Interviewer: The target is the divalent-cation tolerance protein CutA: METRVILVTCPTNEIAETIARSVVEARLAACVNLISEVKSIYRWQEKVQEDQEVLLVIKSNATKLGELEKHILELHPYDTPEFVALSPSYVNPKYSTWISNEL

The starting minibinder is: RQRPVPLSPEEIEELAEIAEEALAQPPSPEVTPAQREMLRNLVRELRSGEPISAKALEKMARYMAGNPELQERLVRAIRRAQ

Computed backbone of the complex, before any changes:
Amino acid sequence: METRVILVTCPTNEIAETIARSVVEARLAACVNLISEVKSIYRWQEKVQEDQEVLLVIKSNATKLGELEKHILELHPYDTPEFVALSPSYVNPKYSTWISNEL
Amino acid sequence: RQRPVPLSPEEIEELAEIAEEALAQPPSPEVTPAQREMLRNLVRELRSGEPISAKALEKMARYMAGNPELQERLVRAIRRAQ
Repeated sequence: METRVILVTCPTNEIAETIARSVVEARLAACVNLISEVKSIYRWQEKVQEDQEVLLVIKSNATKLGELEKHILELHPYDTPEFVALSPSYVNPKYSTWISNEL
Repeated sequence: RQRPVPLSPEEIEELAEIAEEALAQPPSPEVTPAQREMLRNLVRELRSGEPISAKALEKMARYMAGNPELQERLVRAIRRAQ
């Protein structure tokens, strides 16, 4: 199955951890990395905003994307949560096998 | 991302107390453990003064499906604050 790397931003560590744990427990992701202290600068409601956020780097595959997105959107507190799926050009075979086995 | 709902200290207390009452009840099958934990996280943010959107407030209500009377109170309080 094709590996996917998904980027999701969260407002706090606690929310990020709740989402990360939940998607791994549900076998919707094999692994989630949490990157704290991300500064986000963006336009919202005609104003430029700055926030400190947490970035989730989620490892999953193409067959789980729909279910993964639905699961995250149900839990995520934002009106417009970031959910961006990337298709890696290469994943080493042992790692991609491990990902598939954990889903 | 989110448009903050301006909330007075009194509105924050009302919303938080209703949700905390629900969290004091036993878990119910209508709400998953992740949803219950998210409700706890959102109450924490509300009480800390962090910005909270109308959508996040609506999710707080959704995560109270196991306590319909408290859920209805929260929905009414959210509507009044908007």

Designer: All structures and binding effects discussed here are computed predictions, and none is a measurement.

Interviewer: What do R62H and Y63N do to the binder?

Designer: The mutant underperforms in silico. In the starting design, binder R62 forms a salt bridge with target E74, and binder Y63 hydrogen-bonds to that residue's backbone. The shorter replacements may not reach, but the mutant has no reliable placement to confirm this.

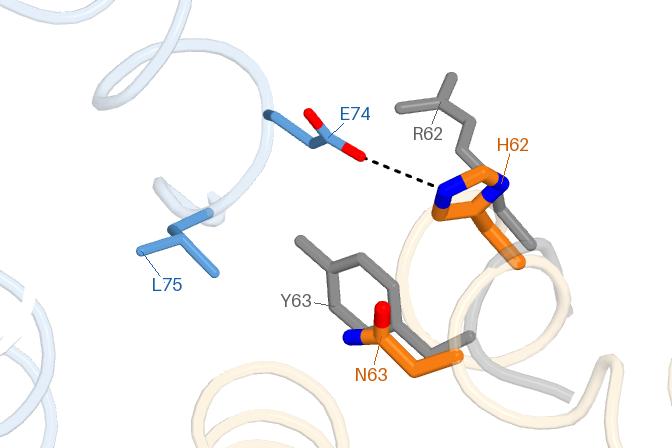
Binder R62H and Y63N beside target E74 and L75, with old side chains gray, new ones orange and target residues blue. Only one of the repeated predictions is pictured each time, with dashes for its possible hydrogen bonds; some don't hold up in repeat predictions, and the text doesn't count them.

Interviewer: How about R3K with K59E?

Designer: That pair is computed to be unfavorable, with no clear binding mode. Binder R3 only grazes the target, whereas K59 hydrogen-bonds to the backbone of target L73 and H76. Glutamate cannot donate those bonds, which may explain the loss.

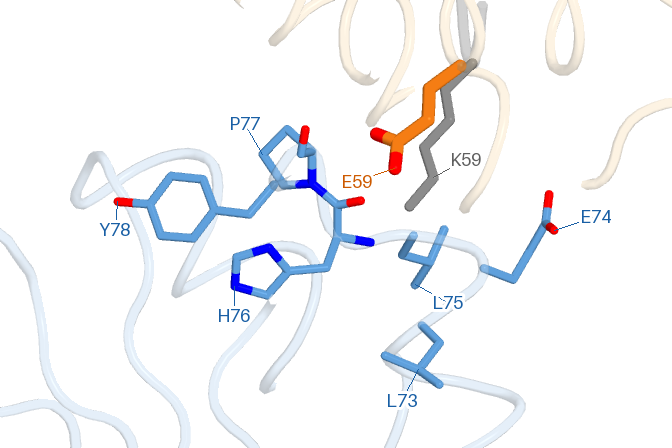
Binder K59E, overlaid on the earlier pose, near target L73 through Y78.

Interviewer: And N41S with E45M?

Designer: This mutant far outperforms the start in silico and becomes the template for further substitutions. On the binder's second helix, S41 keeps the hydrogen bond to target T18. M45 packs against target P11, T12 and I15, where glutamate made little contact, and binder R44 gains a salt bridge to target E14. Covering that largely nonpolar patch plausibly helps, though neither substitution is tested alone.

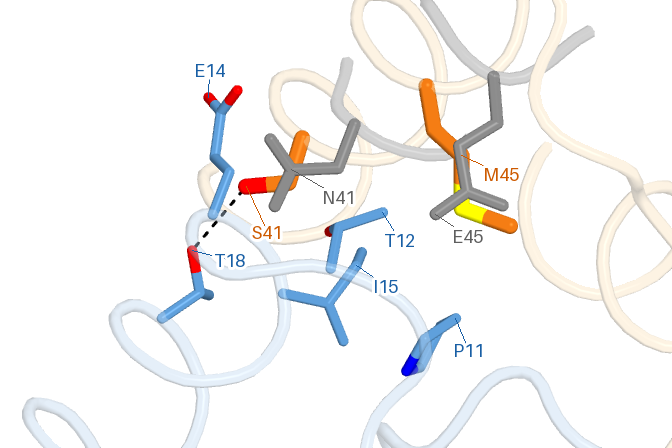
Binder N41S and E45M with target P11, T12, E14, I15 and T18.

Interviewer: What happens with A34H, R44N and S53F?

Designer: They are computed to be strongly unfavorable. Binder residue 34 leaves target L75 for S22 and E25, and residue 44 trades its salt bridge with target E14 for a hydrogen bond. Binder F53 rests on target Y78 but loses serine's bond to the target P77 backbone. Binder R1 also loses its backbone bonds, so the damage may be distributed.

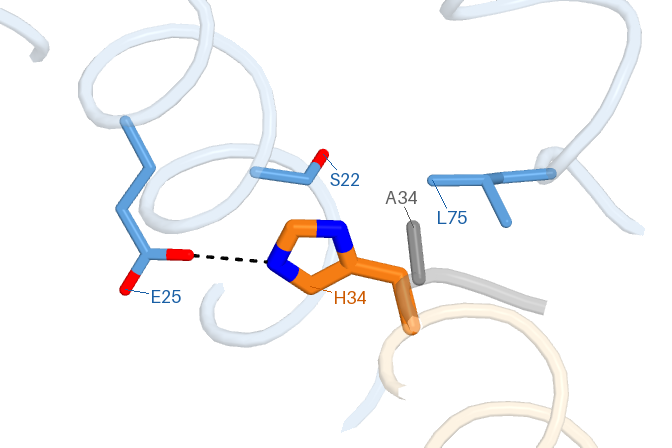
Binder A34H with target S22, E25 and L75.

Interviewer: What about R1N with A34S?

Designer: The mutant underperforms badly in silico and cannot be placed with confidence. In the template, binder R1 lies against target Y42 and W44 and pairs with E53, while binder A34 touches target L75. Asparagine lacks arginine's reach and charge, and serine adds polarity at a nonpolar contact. Either could matter.

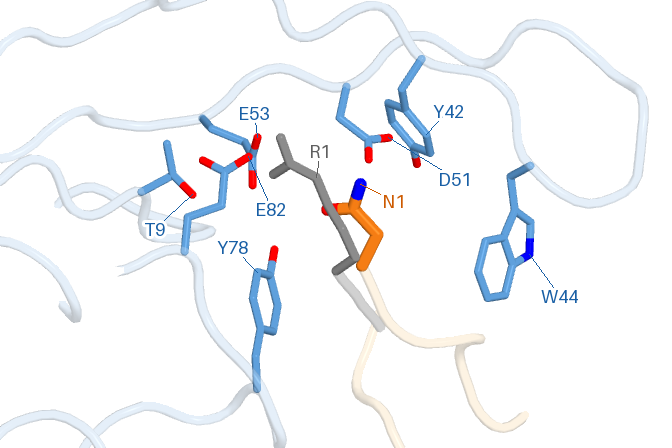
Binder R1N with target residues including Y42, W44 and E53.

Interviewer: How do S41A, K59L and Y63F fare?

Designer: They outperform the template in silico, and all are carried forward. Binder A41 nestles against target E14 and I15. On the third helix, F63 gives up the bond to target E74's backbone and settles against L75. Binder L59 makes only light contact, but K55 takes over the backbone bonds to target L73 and H76 and adds one to Y78. The gain may come from adding nonpolar contact while keeping that backbone satisfied.

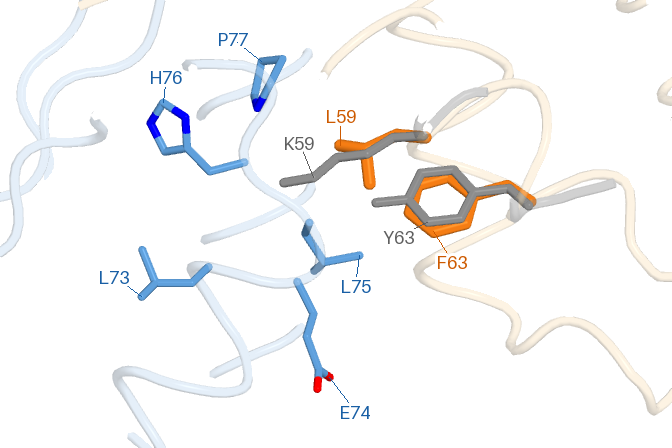
Binder K59L and Y63F with target L73 through P77.

Interviewer: What comes of Q2K, E37I and F63Y?

Designer: The combination is computed to be highly unfavorable. Binder K2 gains a salt bridge to target D51, and I37 keeps the contact with target T18. Binder Y63 returns from target L75 to the E74 backbone, while binder R3 loses its backbone bond to target D79. Those losses may outweigh the new ion pair.

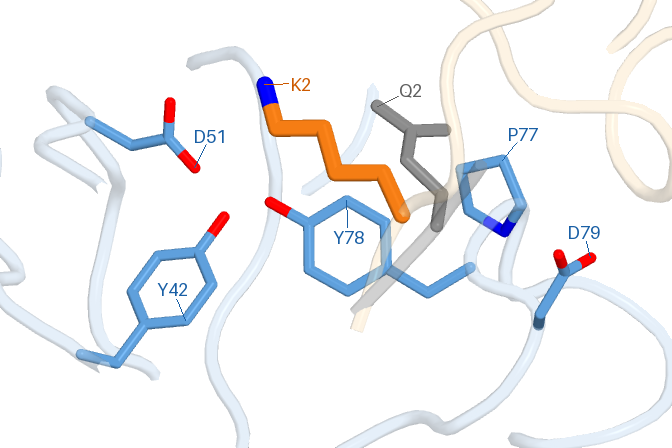
Binder Q2K with target residues including D51 and Y78.

Interviewer: And M38W with A56L?

Designer: In silico, this underperforms by a wide margin, leaving no dependable pose. Binder M38 fits among target I15, T18, I19 and L75, and binder A56 sits against target P77. Both replacements are bulkier, so crowding is a reasonable guess.

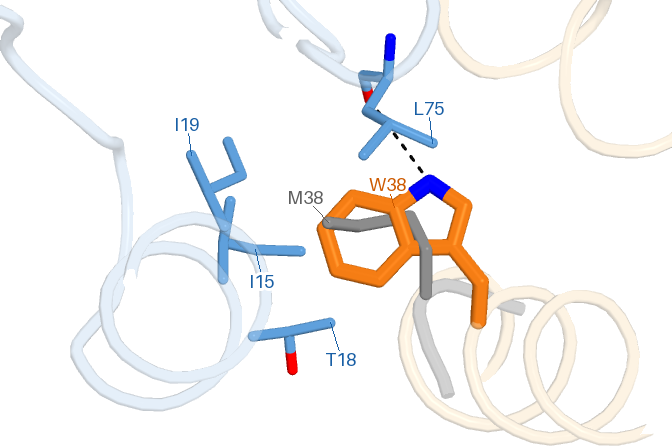
Binder M38W with target I15, T18, I19 and L75.

Interviewer: What about M38I with R44H?

Designer: The pair is computed to be favorable and enters the template. Binder I38 retains target I15, T18 and L75 but not I19, and binder H44 replaces the salt bridge to target E14 with a hydrogen bond. Binder A34 gains contact with target L75, although binder E37 approaches the like-charged target E14. Compact isoleucine might seat the helix better, but the contacts do not clearly explain the gain.

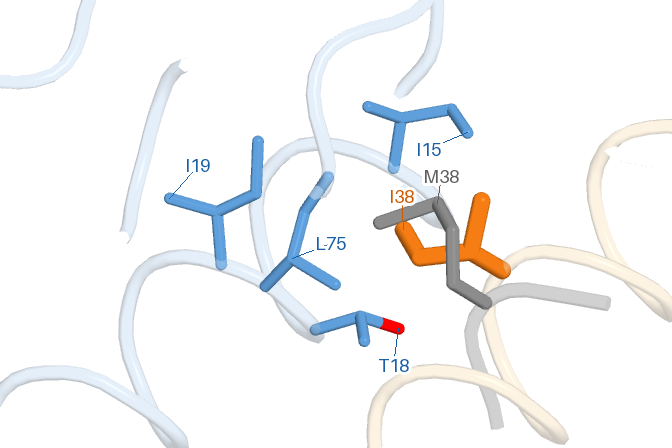
Binder M38I with target I15, T18, I19 and L75.

Interviewer: What do R40N and F63W give?

Designer: A mutant that underperforms in silico. Binder residue 40 hardly meets target E14 either way. W63 loses phenylalanine's packing against target L75, and binder A34 loses that partner too. The larger ring probably fits poorly, and new bonds from binder E37 to target T18 and R21 do not appear to compensate.

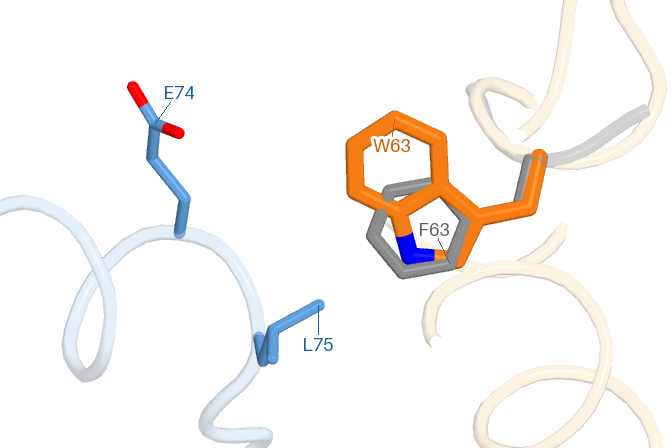
Binder F63W with target E74 and L75.

Interviewer: How about A41M, K55N and L59M?

Designer: Together they are computed to be very unfavorable. Binder M41 keeps alanine's partners, M59 spreads over target L75, H76 and P77, and binder N55 bonds to the target backbone from H76 to Y78 but not L73. Binder H44 loses its bond to target E14, and binder M45 loses target T12. Extra bulk at position 41 could lift the helix, though the contacts explain the large drop only partly.

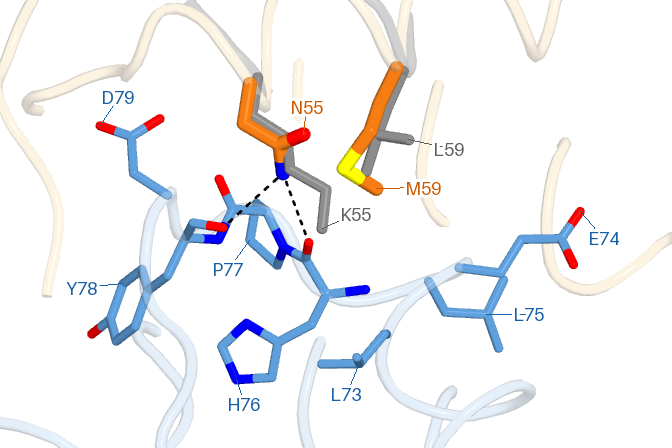
Binder K55N and L59M with target L73 through D79.

Interviewer: And A34K with I38L?

Designer: This mutant falls far short in silico, underperforming despite a new salt bridge from binder K34 to target E25. Binder residues 34 and 63 lose target L75, and binder residues 38 and 45 lose target I15, which binder L42 now touches. The central nonpolar packing seems worth more than the added ion pair.

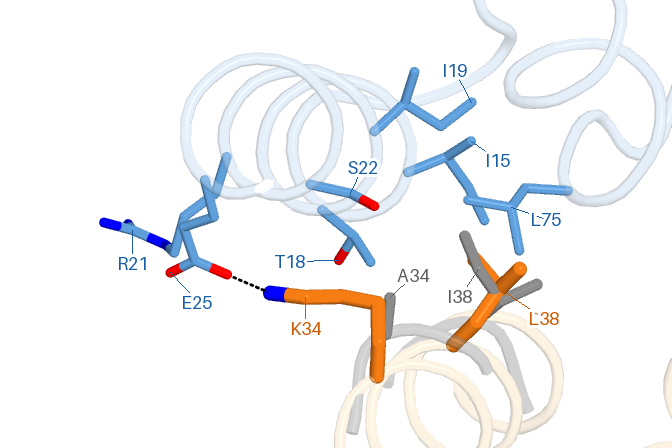
Binder I38L and A34K with target residues including I15, T18, S22, E25 and L75.

Interviewer: What is the effect of R3Q with K55L?

Designer: It is computed to be sharply unfavorable. Binder residue 3 shifts from target W44 to Q45 while keeping its backbone bond to D79. Binder L55 loses lysine's bonds to target L73 and H76 and its packing against P77 and Y78. Leucine's side chain cannot donate hydrogen bonds, making it a likely contributor.

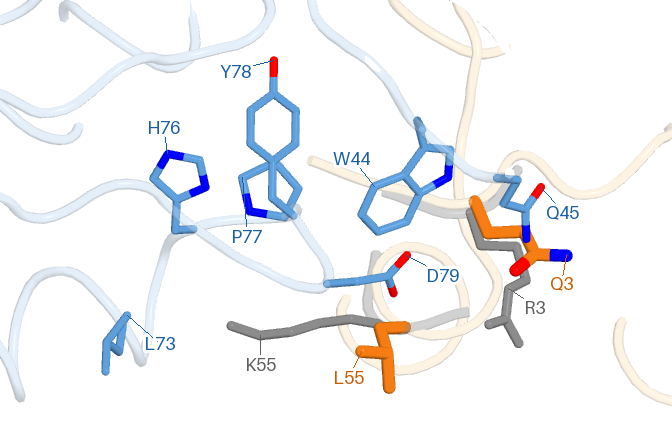
Binder K55L and R3Q with target residues including W44, Q45, L73, H76 and D79.

Interviewer: What about Q2R with R40Q?

Designer: The mutant roughly ties in silico, so the template stays. Binder residue 2 still leans on target Y78, and residue 40 still just skims target E14. Binder E37 leaves target E14 and bonds to T18, without evident net benefit.

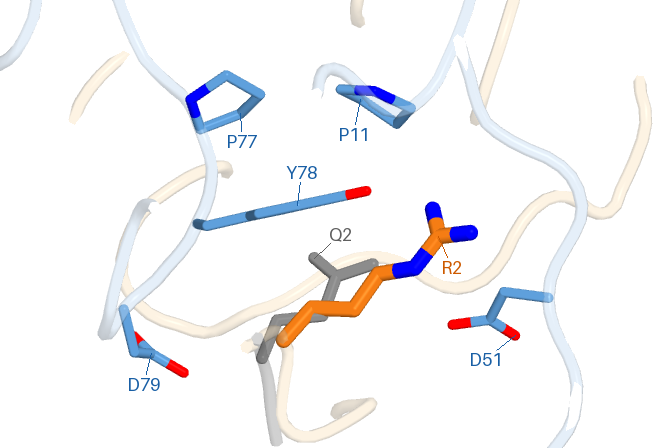
Binder Q2R with target residues including D51, P77, Y78 and D79.

Interviewer: How do R1E, Q2S and R40H compare?

Designer: They underperform the template in silico. Binder E1 loses arginine's aromatic packing, its salt bridge to target E53 and its backbone bonds to D79 and T80. Binder S2 scarcely reaches target Y78. Binder H40 gains a bond to target E14, but a glutamate at the binder's tip probably suits its acidic surroundings poorly.

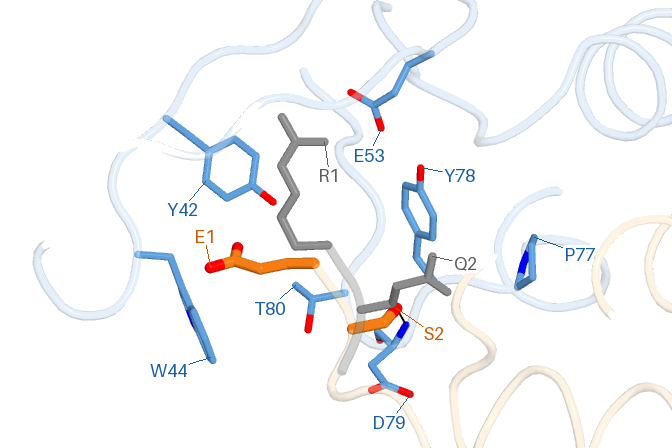
Binder R1E and Q2S with target residues including Y42, W44, E53 and Y78.

Interviewer: And I38E, R40W and L59V?

Designer: That set is computed to be severely unfavorable, and no trustworthy pose emerges. Binder I38 normally sits among target I15, T18 and L75, where burying a charge is likely costly. Binder V59 may also miss leucine's contact with target P77, while the effect of tryptophan at peripheral position 40 is unclear.

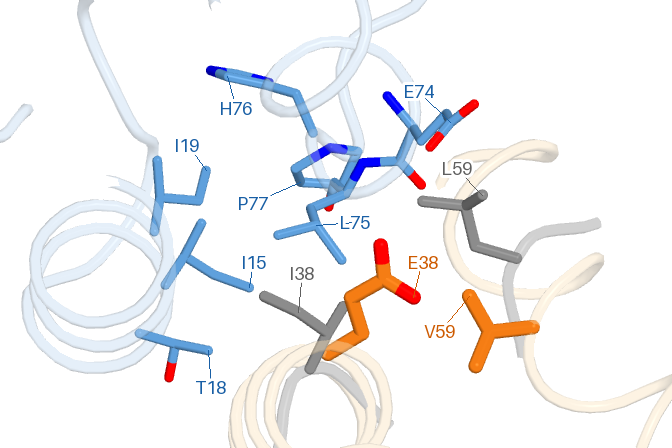
Binder I38E and L59V, overlaid on the earlier pose, near target residues including I15, T18, L75 and P77.

Interviewer: Which design comes out best overall?

Designer: The one carrying M38I, N41A, R44H, E45M, K59L and Y63F. It far outperforms the start in silico, with a confidently predicted interface. Its sequence is: RQRPVPLSPEEIEELAEIAEEALAQPPSPEVTPAQREILRALVHMLRSGEPISAKALELMARFMAGNPELQERLVRAIRRAQ

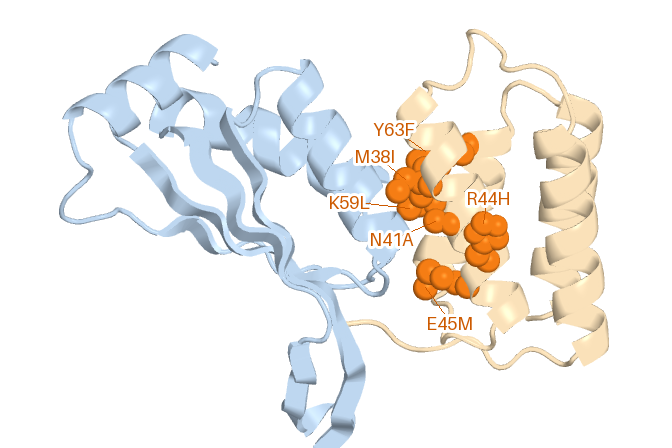
The whole final complex, with the target pale blue, the binder pale orange and side chains that differ from the start as orange spheres.

Interviewer: What does this target want from a binder?

Designer: The predictions favor closely fitted nonpolar side chains over target I15 and L75 and their neighbors: isoleucine at binder position 38, methionine at 45, phenylalanine at 63, and alanines at 34 and 41. They also favor two polar anchors. One is binder R1, against target Y42, W44 and E53. The other is a lysine bonding to the target backbone at L73 and H76, supplied here by binder K55, with binder A56 and L59 beside target P77. Binder H44 serves as a partner for target E14.

Because the substitutions come in groups, these individual preferences are inferences. The predictions argue against charge or great bulk at binder position 38, larger residues at 34, 41 and 56, tyrosine or tryptophan at 63, removing either anchor, and sacrificing central packing for a salt bridge at the edge.